# Antibody Fv designs against a Rhodospirillales phasin family protein

The target was a phasin family protein from Rhodospirillales, possibly a single domain of it.

Target sequence: MTKKPETPFDFDITKAFADFKMPGMDVDSLLASQRKNIEALAAANKLAFDGVQAVMKRQMEIARQAVEEAMSAAREMSAVGNPQDKATKQAEMVKEAIERTLANMRELAEMMGKSNREAFELLNKRFTQTMDELKTAMGKVGKK

Starting Fv, numbered sequentially along each chain: VH: EVQLVESGGGLIQPGGSLRLSCAASGLDIKYYPMHWVRQAPGKGLEWVSVLIGPRNKKYADSVKGRFTISRNNSKNTLYLQMNSLRAEDTAIYYCARALYHFFESWGQGTLVTVSS VL: DIQMTQSPSSVSASVGDRVTITCRASQGDSDKLAWYQQKPGKAPQLLIYAASRLQSGVPPRFSGSGSGTDFTLTITSLQPEDFASYYCQQYDEGSGFTFGGGTKVEIK

Structure prediction before any mutation:
């Protein structure tokens, strides 16, 4: 008879560790350390997912702003009667549109990079903690 | 690594004009919203203005019509032209670089004193 | 413009204390809120953005929470370097980018 887990994180990690017992091993500390690792991975994934959501929301705002800018540019162009002034104004608007597009691309890339750095920072911190916790657990093995 | 250095502050009489500068290094300010924020002596922070692009500038109601934000991309410098100055404009003025309008980098500030 | 009501205006606390600062927007339903720390004679520094995201290099004793109109900054174990003024700022587009009135955290 097999027992069904109630959630993906309800699997019996204690049984998985039973085969790795050594004399003097602090199994409870290792299980607690592994639980913290799972929590850190979940938190890092949440940071990354939230980062993607923020970028997507910003892209939608940029698209809305681009429509507003296009309508404003059309109104300005229609108010210019001199053909030479229209050509000059059109060149200025193209330059501004290109600069705006580059600025938007850089902003989105930086937002994504910031979220990725935060997720990596969280995992690096947890990795360092895990190494210290393992050293403590292994240091107890062999002492007596 | 990002540095913002404000300058141009000083003592001025009411009704006078002053132009503040914010020289940036470590980033190209044309790619970011750039803000001015002020702090009256002993008081809190007050947002003043933002430059998002040549057609997208915004001002606090308290300075609208008197202050003009601009930039020179080749000098990587943000400006605040302040006209018709009043005693209540006395403050330390900070420039700030935003990432999506939260302020990730700040300058050290420049003091503007408006008094007779 | 959205008004930001920040409380308390000051708090006296000892090292090790938990300090909670609140910020309420007059309207809105967004998480575009930042917290800044300002030490005397210095420019402000970013602590938290998007209501709860810790800026790189900020110690984990700082945390932010909330959404919509009510936001909280918590310092779980106050350290000597944390005695400073703290400001919230909403940065939702069209809101006026307004700051809260500030909270001065002082040594008891």
């Amino acid at each position: 008879m097999t027992k069904k887990p109630e959630t993906p994180f309800d699997f019996d990690i204690t049984k998985a560790f039973a085969d790795f017992k050594m004399p003097g091993m602090d199994v409870d500390s290792l299980l607690a350390s592994q639980r913290k690792n799972i929590e850190a991975l979940a938190a890092a994934n949440k940071l990354a997912f939230d980062g993607v959501q923020a970028v997507m929301k910003r892209q939608m705002e940029i698209a809305r702003q681009a429509v507003e800018e296009a309508m404003s540019a059309a109104r300005e162009m229609s108010a210019v009667g001199n053909p030479q002034d229209k050509a000059t104004k059109q060149a200025e608007m193209v330059k501004e549109a290109i600069e705006r597009t580059l600025a938007n691309m850089r902003e989105l890339a930086e937002m994504m990079g910031k979220s990725n750095r935060e997720a990596f920072e969280l995992l690096n911190k947890r990795f360092t903690q895990t190494m210290d916790e393992l050293k403590t657990a292994m240091g107890k093995v062999g002492k007596k | 690594e990002v540095q913002l250095v404000e300058s141009g502050g000083g003592l001025i009489q009411p009704g006078g004009s002053l132009r503040l500068s914010c020289a940036a290094s470590g980033l190209d300010i044309k790619y970011y919203p750039m803000h001015w924020v002020r702090q009256a002596p002993g008081k809190g922070l007050e947002w003043v203005s933002v430059l998002i692009g040549p057609r997208n500038k915004k001002y606090a109601d308290s300075v609208k019509g008197r202050f003009t934000i601009s930039r020179n991309n080749s000098k990587n410098t943000l400006y605040l032209q302040m006209n018709s100055l009043r005693a209540e404009d006395t403050a330390i003025y900070y420039c700030a670089r935003a990432l999506y309008h939260f302020f990730e980098s700040w300058g050290q500030g420049t003091l503007v004193t408006v008094s007779s | 413009d959205i008004q930001m009501t920040q409380s308390p205006s000051s708090v006296s606390a000892s090292v090790g204390d938990r300090v909670t600062i609140t910020c309420r927007a007059s309207q809105g339903d967004s998480d575009k809120l930042a917290w800044y720390q300002q030490k005397p004679g210095k420019a402000p520094q970013l602590l938290i953005y998007a209501a709860s995201r810790l800026q790189s290099g900020v110690p984990p004793r700082f945390s932010g929470s909330g959404s919509g109109t009510d936001f909280t900054l918590t310092i779980t174990s106050l350290q000597p370097e944390d005695f400073a003024s703290y400001y919230c700022q909403q940065y939702d587009e069209g809101s006026g980018f307004t700051f809260g009135g500030g909270t001065k955290v002082e040594i008891k």

All structures and effects on binding were computed, not measured.

## CDR-H3 and the surrounding loops

Trial 1 combined heavy-chain Leu99Lys with light-chain Tyr49Gly and was predicted to be harmless, though no improvement. In CDR-H3, packing against target Glu110 and Met111 gave way to a salt bridge with Glu110. Glycine lost the framework tyrosine's packing on target Lys114 and Glu118 and its hydrogen bond to Glu118. New polar contacts, here and elsewhere, may have offset the losses. The starting design remained the template, the best design so far.

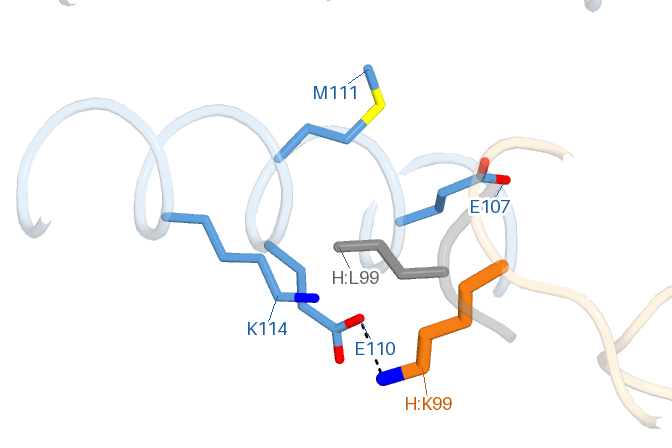
Heavy-chain Leu99Lys near target Glu110 and Met111, with the old side chain gray, the new one orange and target residues blue. Here and below, any dashes link polar atoms that lie close in one sampled model; the text counts only contacts that most of the models share.

In trial 2, heavy-chain Arg55Leu was predicted to bind worse and was discarded. This CDR-H2 arginine had formed salt bridges with target Glu76 and Glu96, despite the nearby positive charge of Lys89. The variant could not be placed reliably, but leucine cannot pair with carboxylates, which probably explains the loss.

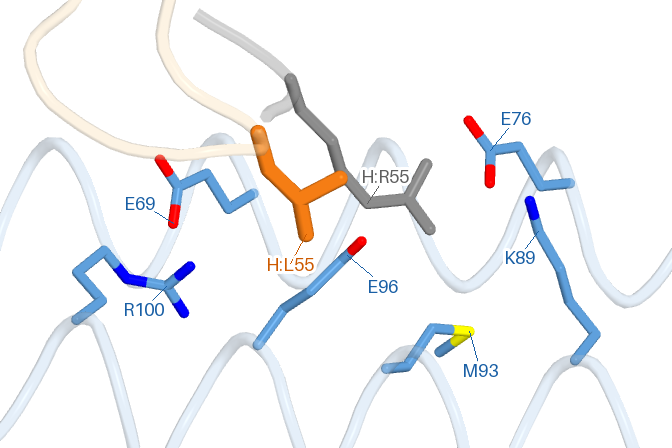
Heavy-chain Arg55Leu near target Glu76, Lys89 and Glu96.

Trial 3 joined heavy-chain Glu104Gly with light-chain Asp31Asn and Leu54Gly, a set predicted to be harmful. Glu104 had paired with target Lys114 while lying close to the like-charged Glu110. Light-chain Asp31 and Leu54 had only grazed target Lys57 and Glu118, respectively. With the new binding geometry uncertain, no single swap could be blamed, and none was kept.

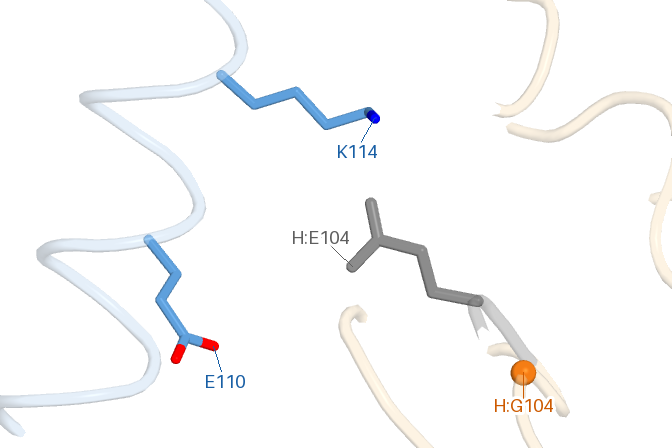
Heavy-chain Glu104Gly beside target Glu110 and Lys114.

Heavy-chain Arg55Asp and Tyr100Phe with light-chain Arg53Met, in trial 4, were predicted to be damaging and were dropped. No dependable pose emerged, although each swap removed a group used for binding. Aspartate reversed the charge facing target Glu76 and Glu96. Phenylalanine kept the ring that had packed on target Arg58, Glu61 and Met111, but lacked the hydroxyl for bonding to Glu61. Methionine could not reproduce the CDR-L2 arginine's salt bridge to target Glu118.

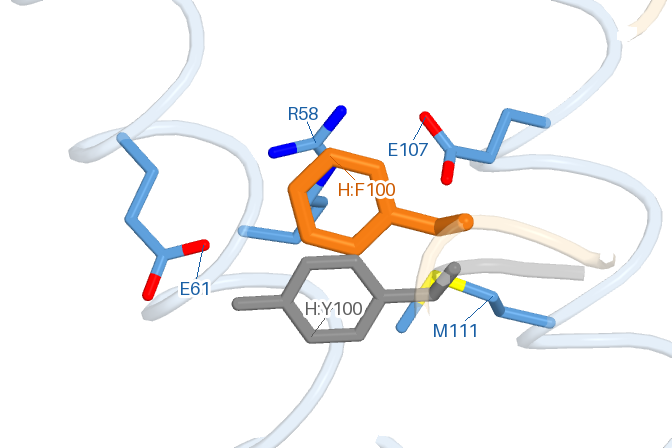
Heavy-chain Tyr100Phe, laid onto the template's pose, among target Arg58, Glu61, Glu107 and Met111.

Trial 5 introduced heavy-chain Pro54Lys and Leu99Arg with light-chain Glu93Asn, and the variant was predicted to bind worse. Pro54 had rested on target Glu96, Leu99 on Glu110 and Met111, and light-chain Glu93 had hydrogen-bonded to Gln65. The variant's placement was too uncertain to reveal a cause, and the template stood.

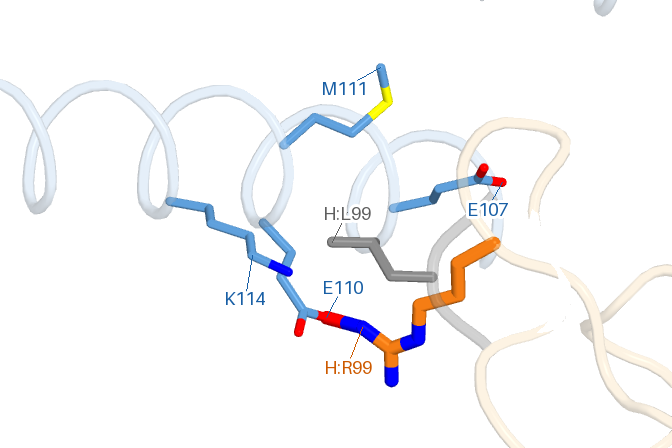
Heavy-chain Leu99Arg near target Glu107, Glu110, Met111 and Lys114.

## CDR-L3 and the heavy-chain loops

In trial 6, light-chain Glu93Tyr was predicted to be helpful and entered the template. The CDR-L3 glutamate had bonded to target Gln65 but sat near the negative charge of Glu61. Tyrosine packed against target Arg64 and Gln65 and hydrogen-bonded to Glu68. It probably suited this helix by relieving repulsion while offering both a broad ring and a hydroxyl.

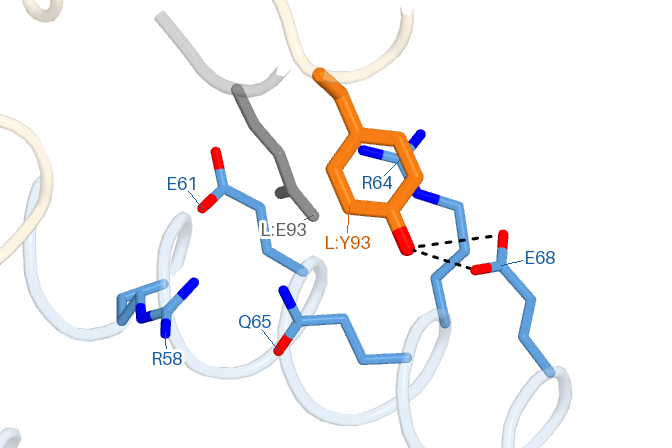
Light-chain Glu93Tyr beside target Glu61, Arg64, Gln65 and Glu68.

Trial 7 made the heavy-chain swaps Pro33Tyr, Gly53Tyr and Glu104Leu, together predicted to be advantageous. Where the CDR-H1 proline had made no stable contact, Tyr33 hydrogen-bonded to target Asn104 and packed on Glu107. Where the CDR-H2 glycine had skimmed target Arg100, Tyr53 lay against Arg100 and Glu69 and bonded to the latter. Leu104 made little contact, shedding both the Lys114 salt bridge and the repulsion from Glu110. The added aromatic surface plausibly contributed, but no swap was tested alone. All three were carried forward.

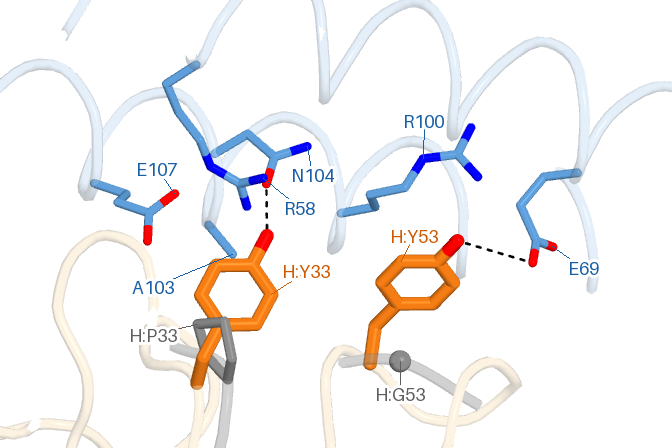
Heavy-chain Gly53Tyr and Pro33Tyr near target Glu69, Arg100, Asn104 and Glu107.

For trial 8, heavy-chain Tyr53Thr and Leu104Glu with light-chain Tyr93Glu were predicted to be harmful. Threonine packed on target Glu96 and Arg100 but no longer engaged Glu69. Glu104 regained both its attraction to target Lys114 and its proximity to Glu110, while light-chain Glu93 traded packing on Gln65 for a salt bridge with Arg100. These ion pairs apparently did not make up for the lost tyrosines and reduced contact around CDR-L2, so the template was retained.

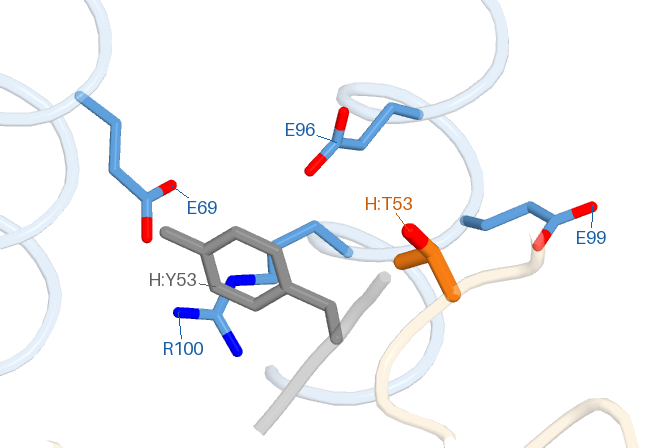
Heavy-chain Tyr53Thr near target Glu69, Glu96 and Arg100.

Light-chain Asp92Tyr, in trial 9, was predicted to bind worse and was not adopted. The CDR-L3 aspartate had lain near the like-charged target Glu61, and the tyrosine found no lasting partner. Removing that repulsion should have helped, so the contacts did not explain the result.

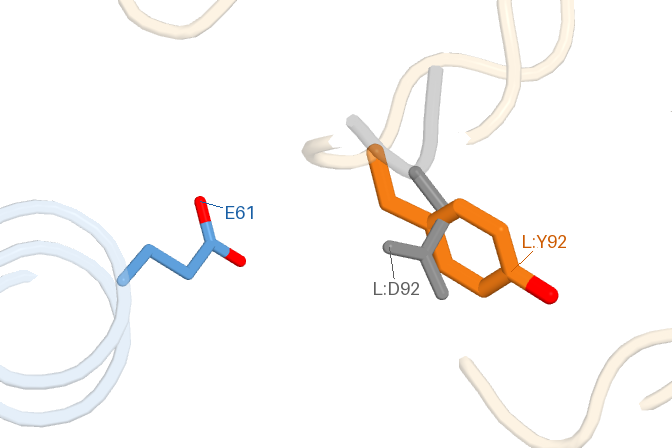
Light-chain Asp92Tyr near target Glu61.

## CDR-L2, CDR-H2 and CDR-H3

Trial 10 combined heavy-chain Leu99Met with light-chain Arg53Tyr and Asp92Glu and was predicted to be severely damaging. Light-chain Arg53 had packed on target Leu47 and Ser115, hydrogen-bonded to their backbones and formed a salt bridge with Glu118. Tyrosine lacks the charge and multiple donors for that role. The other swaps were conservative, at positions facing target Met111 and Glu61. Losing the arginine was thus a plausible cause, though the rejected variant had no reliable pose to confirm it.

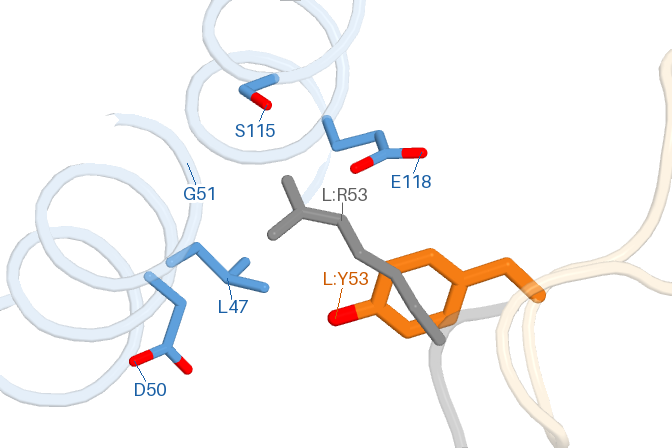
Light-chain Arg53Tyr among target Leu47, Ser115 and Glu118.

In trial 11, heavy-chain Tyr53Glu with Arg55Leu was predicted to bind far worse and was set aside. In the template, Tyr53 bonded to target Glu69, and Arg55 paired with Glu69, Glu76 and Glu96. The new arrangement was unresolved, but removing a positive charge and adding a negative one probably made CDR-H2 a poor match for this acidic patch.

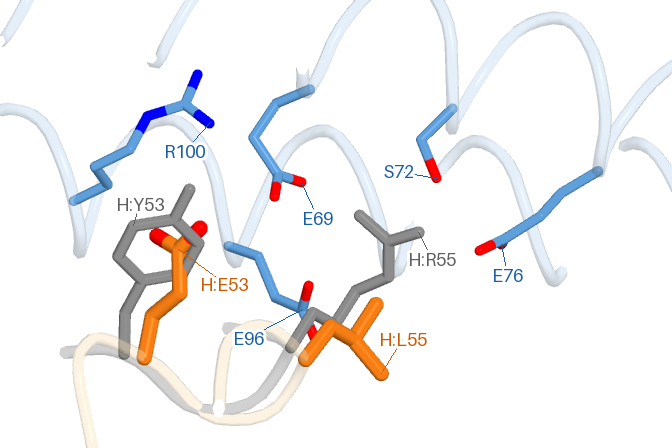
Heavy-chain Arg55Leu and Tyr53Glu, laid onto the template's pose, near target Glu69, Glu76 and Glu96.

Trial 12 tested heavy-chain His101Gln, which was predicted to be harmful and was not kept. The CDR-H3 histidine had hydrogen-bonded to target Arg58, whereas glutamine held no persistent contact. Light-chain Arg53 also lost its bond to the backbone of target Ser115. The compact imidazole may have positioned its polar atoms better than the flexible amide could.

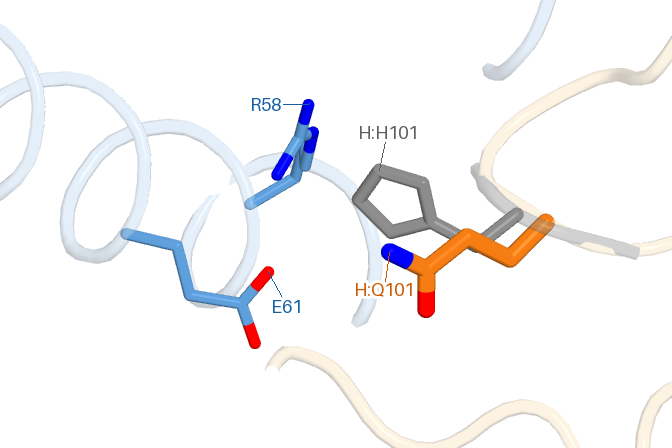
Heavy-chain His101Gln near target Arg58 and Glu61.

The heavy-chain pair Lys30Ser and Arg55Gln, in trial 13, was predicted to be very harmful, leaving the template unchanged. Position 30 in CDR-H1 only brushed target Ala103 before and after. Gln55 lost the salt bridges to target Glu69, Glu76 and Glu96, and heavy-chain Tyr33 lost its bond to Asn104. Consistent with trial 2, position 55 appeared to need positive charge rather than polarity alone.

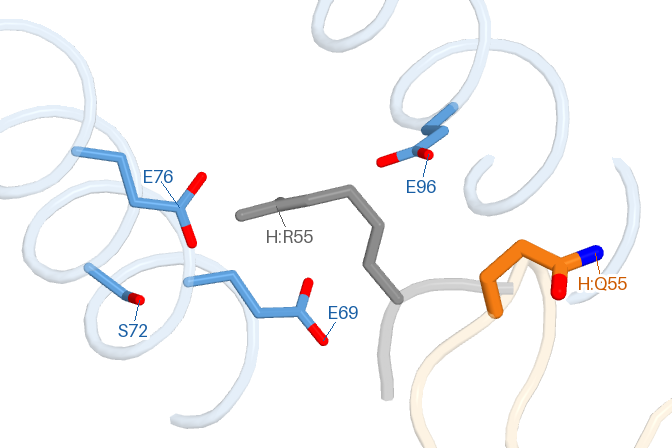
Heavy-chain Arg55Gln facing target Glu69, Glu76 and Glu96.

## CDR-L1 and neighboring contacts

Trial 14 paired light-chain Lys32Tyr with Gln55Asn and was predicted to bind better. In CDR-L1, a salt bridge to target Glu61 became a hydrogen bond, and the ring packed on Lys57. In CDR-L2, asparagine preserved the bond to target Lys114. Light-chain Asp29 also gained a salt bridge to Lys57, and Asp92 no longer lay close to Glu61. Tyrosine may have suited this site of mixed charge by engaging both neighbors, although its effect was not isolated. Both swaps joined the template.

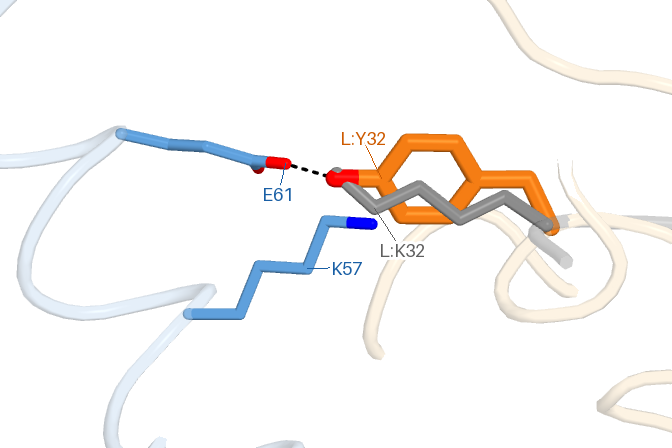
Light-chain Lys32Tyr beside target Lys57 and Glu61.

In trial 15, heavy-chain Leu99Phe with His101Tyr was predicted to be damaging and was rejected. Phenylalanine still packed on target Glu110 and Met111 but exchanged Glu107 for Lys114. Tyrosine lost the histidine's hydrogen bond, which in this template went to target Glu61, and found no steady replacement. Several CDR-H1 contacts also rearranged. As in trial 12, loss of the histidine's bond may have contributed.

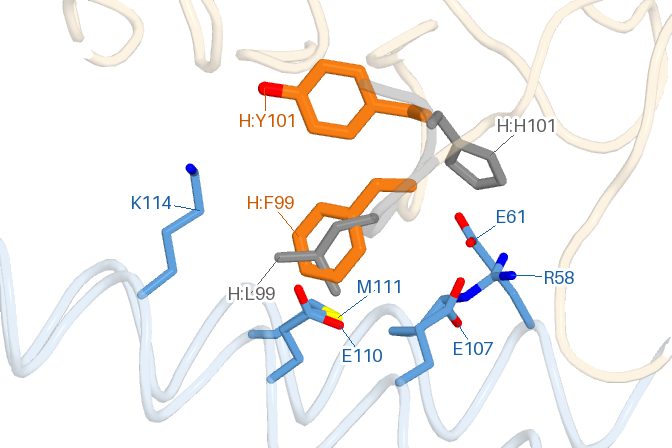
Heavy-chain Leu99Phe and His101Tyr near target Glu61, Glu110, Met111 and Lys114.

## The interface as a whole

The best design came from trial 14. It carried heavy-chain Pro33Tyr, Gly53Tyr and Glu104Leu and light-chain Lys32Tyr, Gln55Asn and Glu93Tyr. It was predicted to bind far better than the starting Fv, with moderate confidence in the modelled interface.

Final sequence: VH: EVQLVESGGGLIQPGGSLRLSCAASGLDIKYYYMHWVRQAPGKGLEWVSVLIYPRNKKYADSVKGRFTISRNNSKNTLYLQMNSLRAEDTAIYYCARALYHFFLSWGQGTLVTVSS VL: DIQMTQSPSSVSASVGDRVTITCRASQGDSDYLAWYQQKPGKAPQLLIYAASRLNSGVPPRFSGSGSGTDFTLTITSLQPEDFASYYCQQYDYGSGFTFGGGTKVEIK

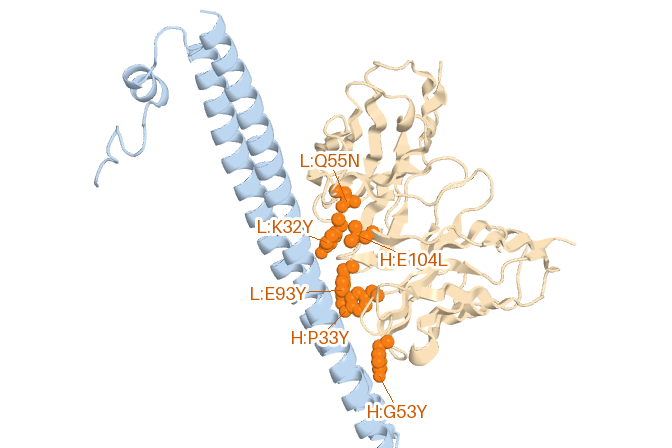
The final complex, with the target pale blue, the binder pale orange and side chains that differ from the start as orange spheres.

On these highly charged helices, the predictions favored arginines facing acidic residues. Heavy-chain Arg55, paired with target Glu76 and Glu96, had the clearest support. Light-chain Arg53 at Glu118 was replaced only alongside other swaps, and heavy-chain Arg97 at Glu110 was never varied.

The predictions also favored tyrosines able to pack along long target side chains or bond to polar ones. In the final model, light-chain Tyr93 met target Arg64 and Glu68, light-chain Tyr32 met Lys57 and Glu61, heavy-chain Tyr33 bonded to Asn104, and heavy-chain Tyr53 had settled on Glu96. Only Tyr93 showed its predicted benefit as a lone swap. In CDR-H3, the preferred arrangement kept Leu99 and Tyr100 against target Met111, with His101 bonding to Glu61.

The predictions argued against neutralizing or reversing heavy-chain Arg55, making CDR-H2 more acidic, replacing heavy-chain His101 with glutamine, and adding a tyrosine where it finds no partner, as at light-chain position 92.